A nanobody against the TRAM domain of RimO

The binder covers a surface of beta strands and adjoining loops, where hydrophobic side chains lie among polar and charged ones. This surface belongs to the TRAM domain of RimO, the ribosomal protein uS12 methylthiotransferase of Gloeobacter violaceus. The binder is a nanobody, with loops CDR1, CDR2 and CDR3 on a supporting framework.

Target sequence: ASQVGRVVPVLIEQENTQKKVWLGRSARFSPEIDGQVIVCGGAALNQLIPVRITAATPYDLCGEVFQ

Starting nanobody: QVQLQESGGGLVQAGGSLRLSCAASGRISRILNMGWYRQAPGKEREFVATITRYGSPNYADSVKGRFTISRDNAKNTVYLQMNSLKPEDTAVYYCAALVLEGPHRHFTVDDLTDYWGQGTQVTVSS

Here is the predicted structure of the unmutated complex.
């Protein structure tokens, strides 16, 4: 099932300053997606933000901050 | 592989404006983020602005309100409109693209690769 295009809440847990991305988690994914979410765009640590999903595997997501 | 071609740099007086362009070509379907960084002589390369695939911009504090990043998805091109330029904005401006590499069952930050343009000089005289 495709998650791409959905907007899900992501708790931002870490900044990767080298790649200028954020890492987070979401409690509301399907059971097959329980890994980290890589997030592009402007964010801040310890914020729960809406993220639009741009790529997915069975284990991991990439997305970007949804305004 | 992704190739980035910048254009639009030049010499301008303080208070003036320039518009930079960066056209992406090659394997562009996996570009997650594009943006601009700059490097003045003797200084480290610093973040200026990024724009996500769906158009969400982010700016360094030093340029907020003066610079606007935008993108044209049909042309795979991002633009940096630079207004109210100051001598402190003098630098080589580099386009960058963040690309998700490879077909993997998992992906991590190690699967993200930065591609860089060759840079375009912006000089702001007083």
């Amino acid at each position: 099932a495709s998650q791409v295009g959905r907007v899900v809440p992501v708790l931002i847990e870490q900044e990767n300053t080298q790649k200028k991305v954020w890492l987070g988690r979401s409690a509301r994914f399907s059971p097959e997606i329980d890994g980290q979410v890589i997030v592009c765009g402007g964010a801040a640590l310890n914020q729960l933000i809406p993220v639009r999903i741009t790529a997915a595997t069975p284990y991991d997501l990439c997305g970007e901050v949804f305004q | 592989q992704v190739q980035l071609q910048e254009s639009g740099g030049g010499l301008v007086q303080a208070g003036g404006s320039l518009r930079l362009s960066c056209a992406a070509s090659g394997r562009i379907s996996r570009i997650l983020n594009m943006g601009w960084y700059r490097q003045a002589p003797g200084k480290e390369r610093e973040f200026v602005a990024t724009i996500t695939r769906y158009g969400s911009p982010n700016y360094a504090d030093s340029v907020k309100g003066r610079f606007t990043i935008s993108r044209d998805n049909a042309k795979n091109t991002v633009y940096l409109q630079m207004n109210s330029l100051k001598p402190e904005d003098t630098a080589v401006y580099y386009c960058a693209a963040l690309v998700l590499e490879g077909p993997h069952r998992h992906f991590t930050v190690d699967d993200l690769t930065d591609y860089w343009g060759q840079g375009t000089q912006v000089t702001v005289s007083s």

All structures and binding changes here come from a computational model, not from measurement. Numbering runs sequentially along each chain, without an antibody scheme, and residues are the binder's unless marked as the target's. Each variant is made from the current lead, initially the starting nanobody, and compared with it.

R105→D reverses the charge of a CDR3 arginine that hydrogen-bonds to target Y59 and, through its backbone, to target T57. The predicted consequence for complex formation is no real difference, so the lead stays. Aspartate keeps the backbone bond but loses the other, and V109 comes away from target N16. The arginine side chain appears dispensable.

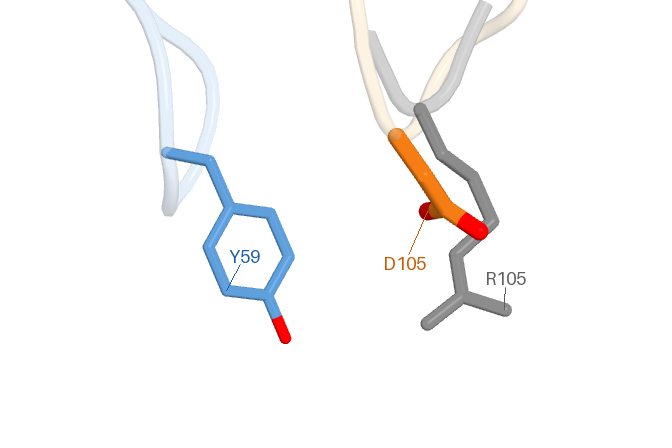
R105→D beside target Y59, with the old side chain gray, the new one orange and the target blue. Here and below, any dashes link polar atoms that lie close in one sampled model; the discussion ignores those that don't recur across predictions.

R53→K changes a CDR2 residue with a backbone hydrogen bond to target E64. Binding is expected to stay level with the current lead, and the mutation is not kept. Lysine preserves both the bond and the positive charge, which may be why little changes despite a new contact with target T54.

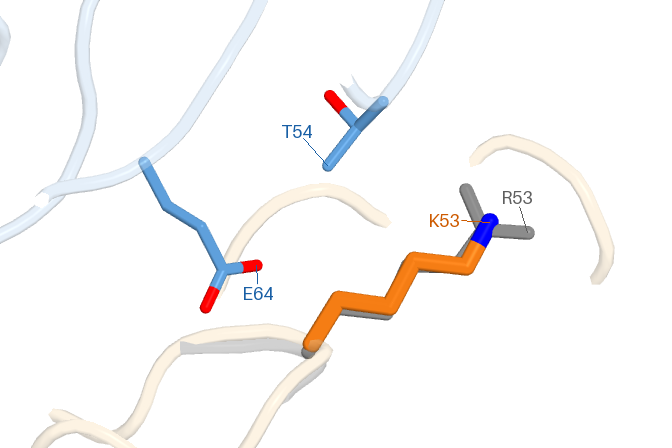
R53→K with target T54 and E64.

S56→Y, H106→M and V109→Y come together. S56 in CDR2 grazes target E64, V65 and Q67. In CDR3, H106 rests against target Y59 and hydrogen-bonds to target D60, while V109 touches target N16 and L23. The trio makes predicted binding far weaker and is dropped. No reliable bound arrangement emerges, and no single mutation can be blamed from this variant alone.

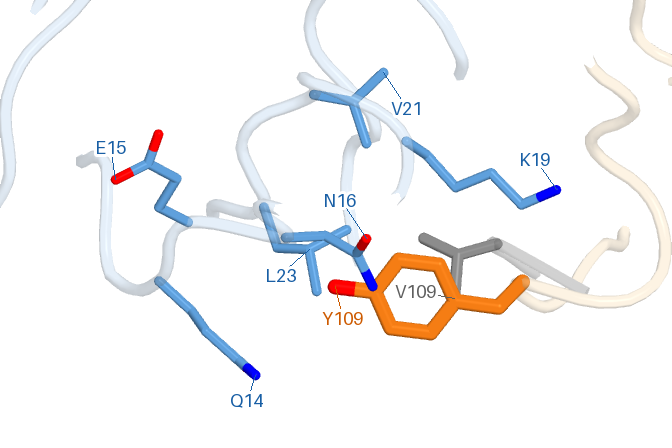
V109→Y laid onto the earlier design's pose, near target N16, V21 and L23.

F107→L shrinks a CDR3 residue nestled among target A55, A56, T57, D60, L61 and C62, with a backbone hydrogen bond to target D60. The modelled effect on complex formation is negligible, and phenylalanine stays. Leucine packs against only target T57 and D60, but keeps the backbone bond and adds one to target Q36, perhaps offsetting the lost ring.

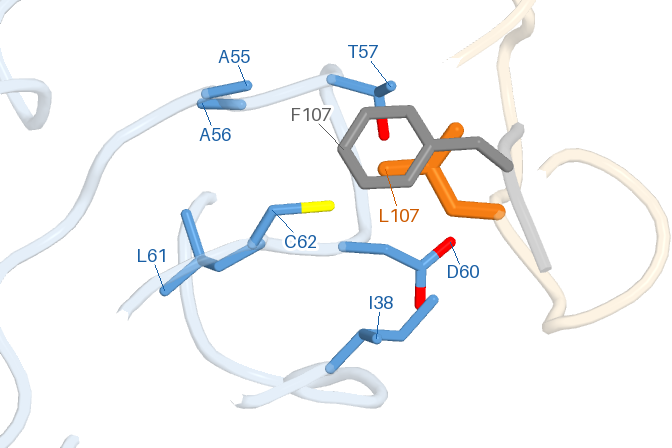
F107→L among target I38, A55, A56, T57, D60, L61 and C62.

R105→L puts a hydrophobic side chain in place of the arginine bonded to target T57 and Y59. Binding is expected to match the current lead, which stands. Like aspartate, leucine retains only the backbone bond to target T57, suggesting that the main chain does the useful work here.

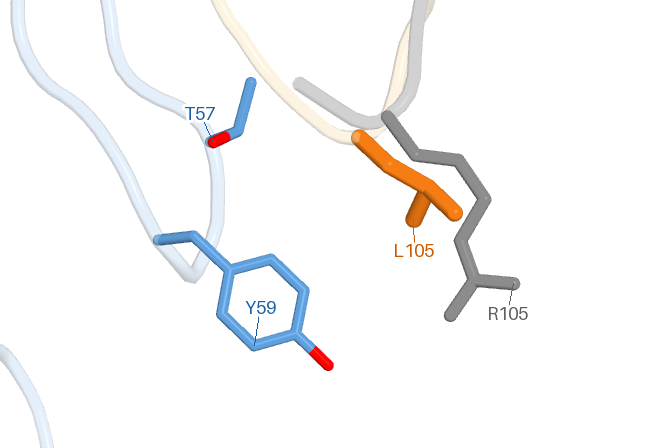
R105→L with target T57 and Y59.

Y54→M, S56→T and N58→D all alter CDR2. Y54 lies against target R52, T54 and E64, with a backbone bond to that glutamate; S56 grazes target E64, V65 and Q67, and N58 just reaches target G42. Together they leave predicted binding about the same and are not adopted. M54 holds only target E64, T56 meets target Q67, and D58 skims target K20, W22, G41 and G42. R53 also loses its bond to target E64, and V109 its contact with target N16. Gains and losses may be cancelling.

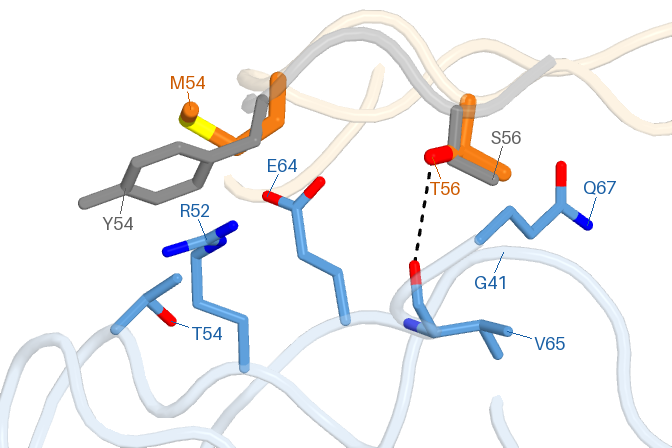
Y54→M and S56→T near target R52, T54, E64, V65 and Q67.

L98→I changes a CDR3 leucine in light contact with target K19, V21 and C40. The computed result is a loss in binding, so leucine stays. The variant cannot be placed confidently on the target. Branching closer to the backbone might disturb the loop's base, though the contacts do not settle this.

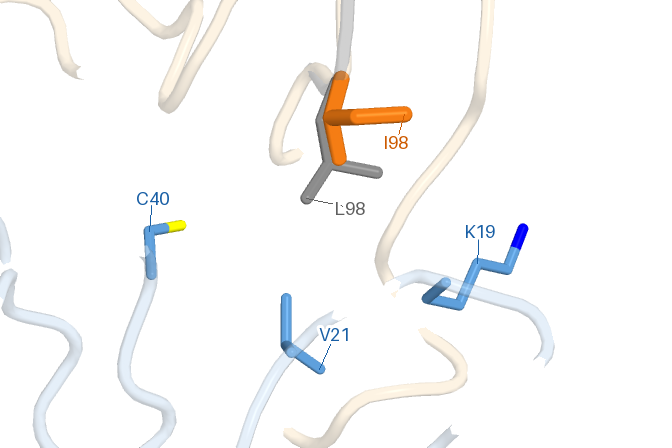
L98→I laid onto the earlier design's pose, with target K19, V21 and C40.

L32→I, H106→I and F107→L span CDR1 and CDR3. L32 touches target C40, H106 engages target Y59 and D60, and F107 covers the patch around target L61. Binding is expected to fall far below the current lead, and the set is discarded. The model finds no dependable pose. Since F107→L alone is tolerated, suspicion falls on the other mutations or on the combination.

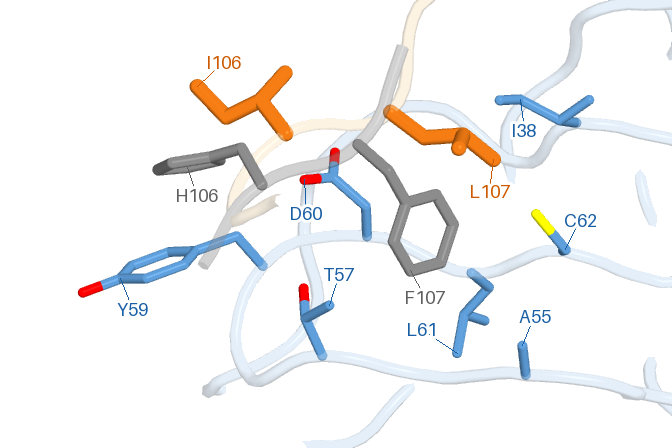
F107→L and H106→I laid onto the earlier design's pose, near target Y59, D60, L61 and C62.

Y54→N removes the ring lying against target R52, T54 and E64. It makes predicted binding weaker, and tyrosine is retained. The new contacts are uncertain, but small, polar asparagine plausibly cannot supply the packing that tyrosine offers and methionine partly preserves.

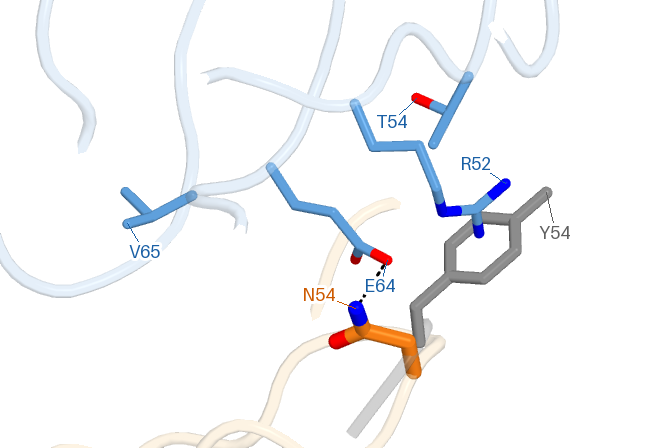
Y54→N with target R52, T54, E64 and V65.

N58→D now comes alone, replacing the asparagine that just reaches target G42. The predicted consequence for complex formation is a gain, and this variant becomes the current lead. Aspartate forms a salt bridge with target K20 and settles against target G42. Firmer contact with this patch probably explains the improvement; alongside Y54→M and S56→T, the same aspartate only skims it.

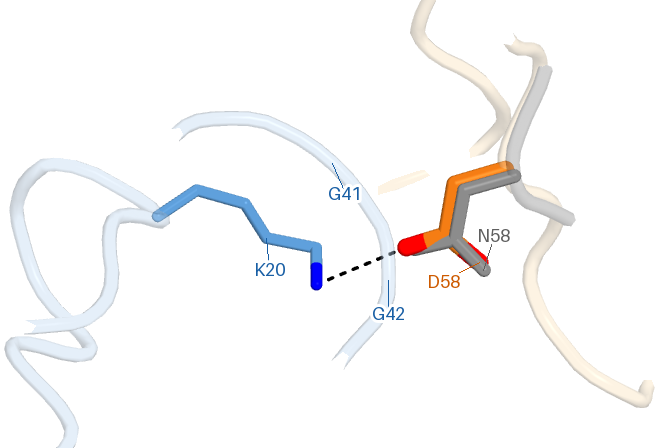
N58→D with target K20, G41 and G42.

L112→D changes a CDR3 leucine that leans on target V21 and has a backbone bond to target K19. Binding is expected to drop sharply, so the lead is unchanged. No trustworthy pose results. Despite the nearby lysine, a carboxylate is probably costly here, since it would shed water to face a hydrophobic valine.

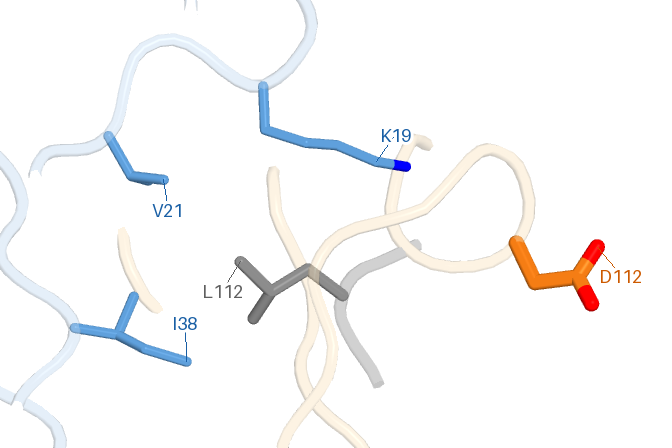
L112→D laid onto the earlier design's pose, with target K19, V21 and I38.

D58→Y replaces the aspartate paired with target K20 and touching target G42. It makes little difference to predicted binding, and aspartate stays. Tyrosine gives up the salt bridge and spreads over target W22, G41 and G42, so aromatic packing can apparently substitute for charge pairing.

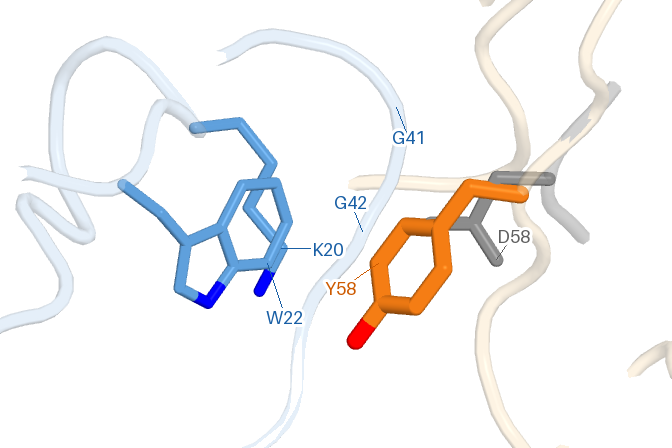
D58→Y with target K20, W22, G41 and G42.

T113→W enlarges a CDR3 residue that only brushes target K19. The modelled consequence is a large loss in binding, and the mutation is rejected. The bound arrangement is unresolved, but the bulky indole may crowd the interface or reshape the loop. Light contact need not mean spare room.

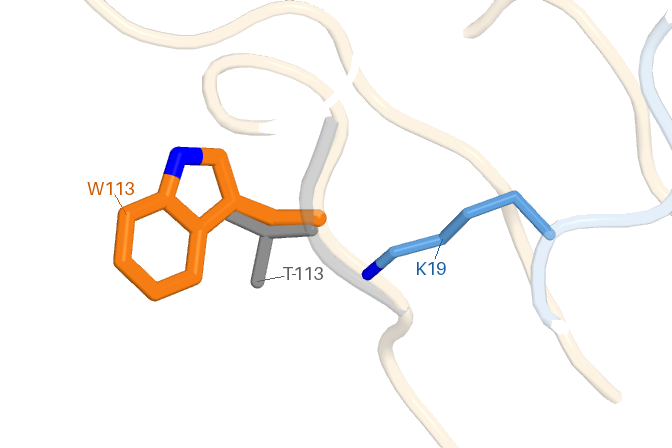
T113→W laid onto the earlier design's pose, beside target K19.

L100→Q alters a CDR3 leucine resting against target C62. Binding is expected to decrease relative to the current lead, which keeps its leucine. Glutamine makes no lasting contact with the target, probably because its polar amide suits the fairly nonpolar cysteine less well.

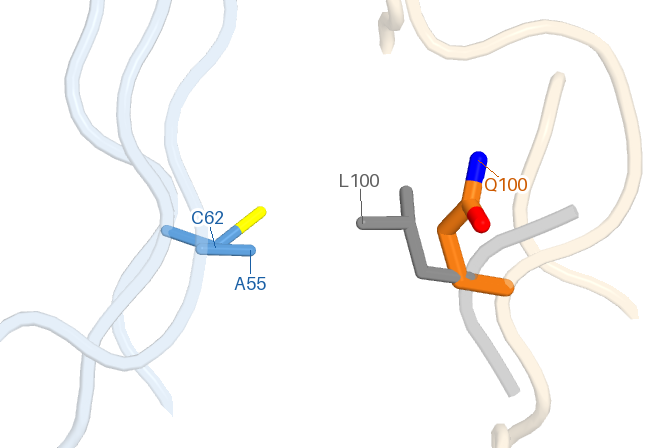
L100→Q with target A55 and C62.

R53→W, G55→D and L98→R arrive together. In CDR2, R53 has its backbone bond to target E64, which G55 grazes, while L98 in CDR3 brushes target K19, V21 and C40. The mutations make predicted binding much weaker and are dropped. No pose is convincing. Arginine near the target's lysines could be repelled, but the added bulk or the lost glycine flexibility could equally be responsible.

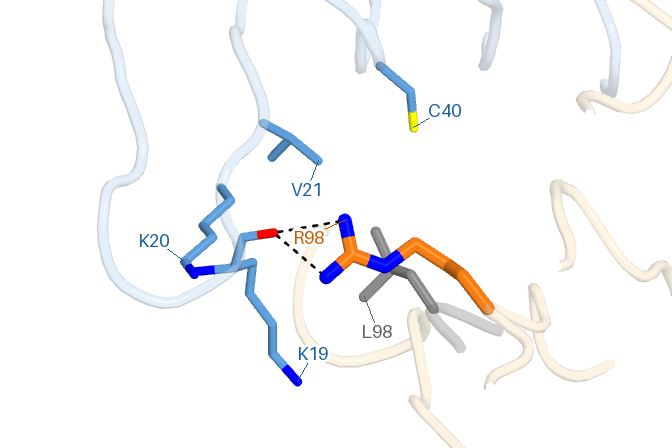
L98→R with target K19, K20, V21 and C40.

T52→K replaces a CDR2 threonine that fits against target C40 and E64 and hydrogen-bonds to the latter. The computed effect on complex formation is a heavy loss, so threonine stays. Although lysine could in principle pair with the glutamate, no reliable complex emerges. Its long chain probably cannot fit where the compact threonine sits.

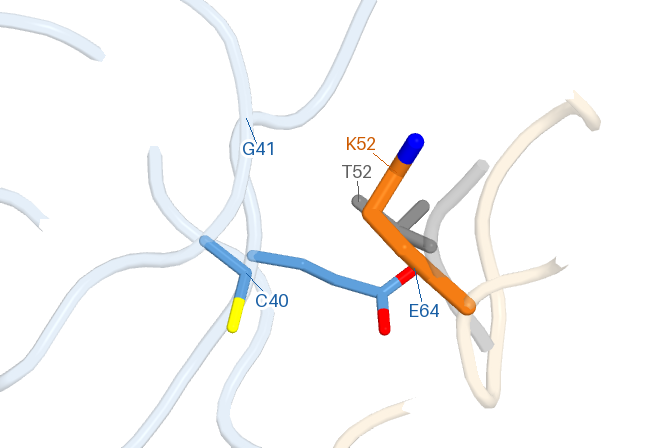
T52→K with target C40, G41 and E64.

R30→S shortens a CDR1 residue with no persistent target contact. Binding is expected to increase, and the variant becomes the current lead, carrying N58→D with it. Serine makes no lasting contact either, though F107 now reaches target I38. The effect may be indirect, as contacts at the mutated position do not explain it.

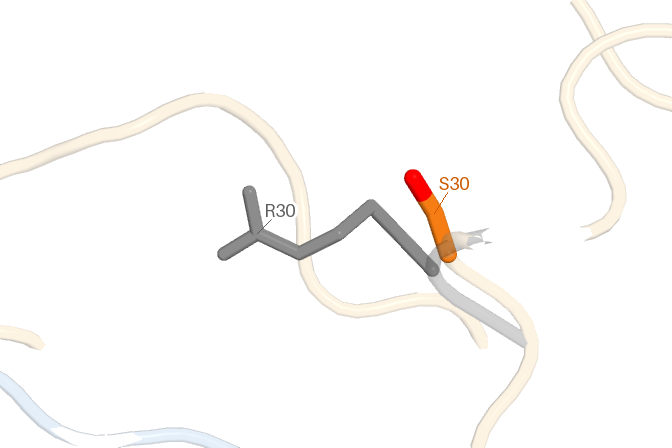
R30→S, with no target residue near enough to draw.

N33→M, S56→A and R105→E involve all three loops. N33 sits against target C40, S56 now grazes target V65, and R105 bonds to target T57 and Y59. The combination makes predicted binding stronger, and all three mutations join the lead. M33 stays on target C40, A56 meets target Q67, and E105 keeps only the backbone bond to target T57. Relative to the previous lead, L32 gains packing against target C40 and L112 against target K19, while D114 loses its salt bridge to that lysine. Better nonpolar packing is a plausible cause, but no single mutation can be credited.

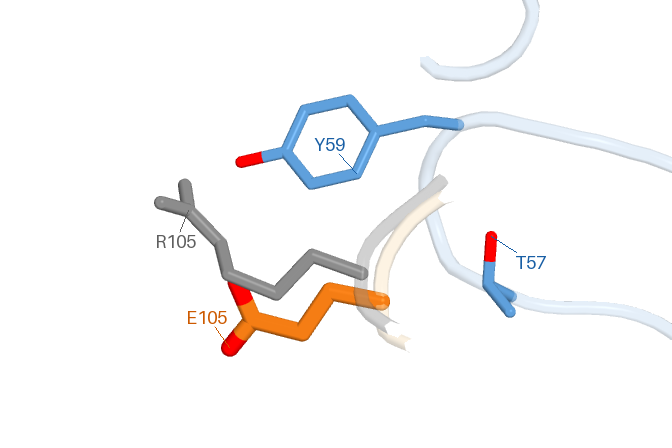
R105→E with target T57 and Y59.

H106→M, on its own, replaces the histidine that rests against target Y59 and hydrogen-bonds to target D60. The predicted consequence is a large loss in binding, and histidine stays. No dependable pose is found. Methionine cannot reproduce the ring or its hydrogen bond, a deficit that may also contribute to the losses in both earlier combinations lacking H106.

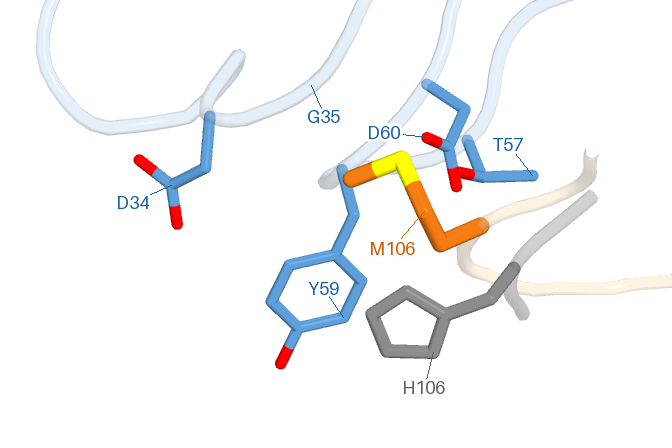
H106→M laid onto the earlier design's pose, near target T57, Y59 and D60.

The best design overall carries R30→S, N33→M, S56→A, N58→D and R105→E. It is predicted to bind far better than the starting nanobody, with moderate confidence in the modelled interface.

Final nanobody: QVQLQESGGGLVQAGGSLRLSCAASGRISSILMMGWYRQAPGKEREFVATITRYGAPDYADSVKGRFTISRDNAKNTVYLQMNSLKPEDTAVYYCAALVLEGPHEHFTVDDLTDYWGQGTQVTVSS

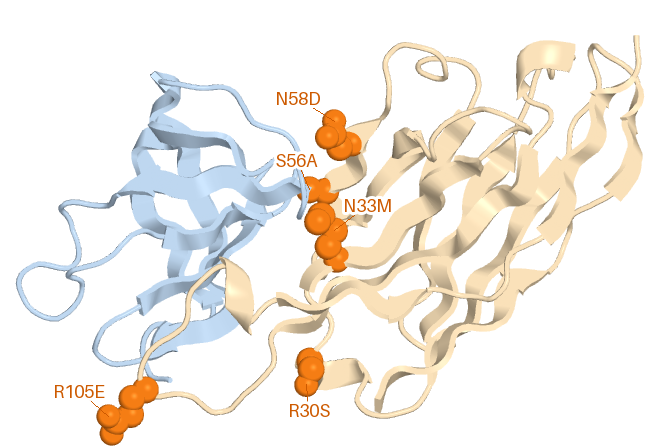
The whole final complex, with the target pale blue, the binder pale orange and side chains that differ from the start as orange spheres.

The predictions favor a binder that grips this target mainly through CDR2 and CDR3, with L32 and M33 of CDR1 covering target C40. In CDR2, they favor a compact hydrogen-bonding threonine at 52 and a large packing side chain at 54, both against target E64. Position 58 can use either an aspartate paired with target K20 or a tyrosine against target W22.

In CDR3, the predictions favor histidine at 106 for target Y59 and D60, a hydrophobic phenylalanine or leucine at 107, and leucines at 100 and 112 for target C62 and V21. Position 105 bonds through its backbone and accepts varied side chains. Away from direct contact, serine is preferred to arginine at 30. The changes to avoid are polar or charged replacements for those leucines, asparagine at 54, lysine at 52, loss of the histidine, and isoleucine at 98 or tryptophan at 113, where even lightly touching residues appear to matter.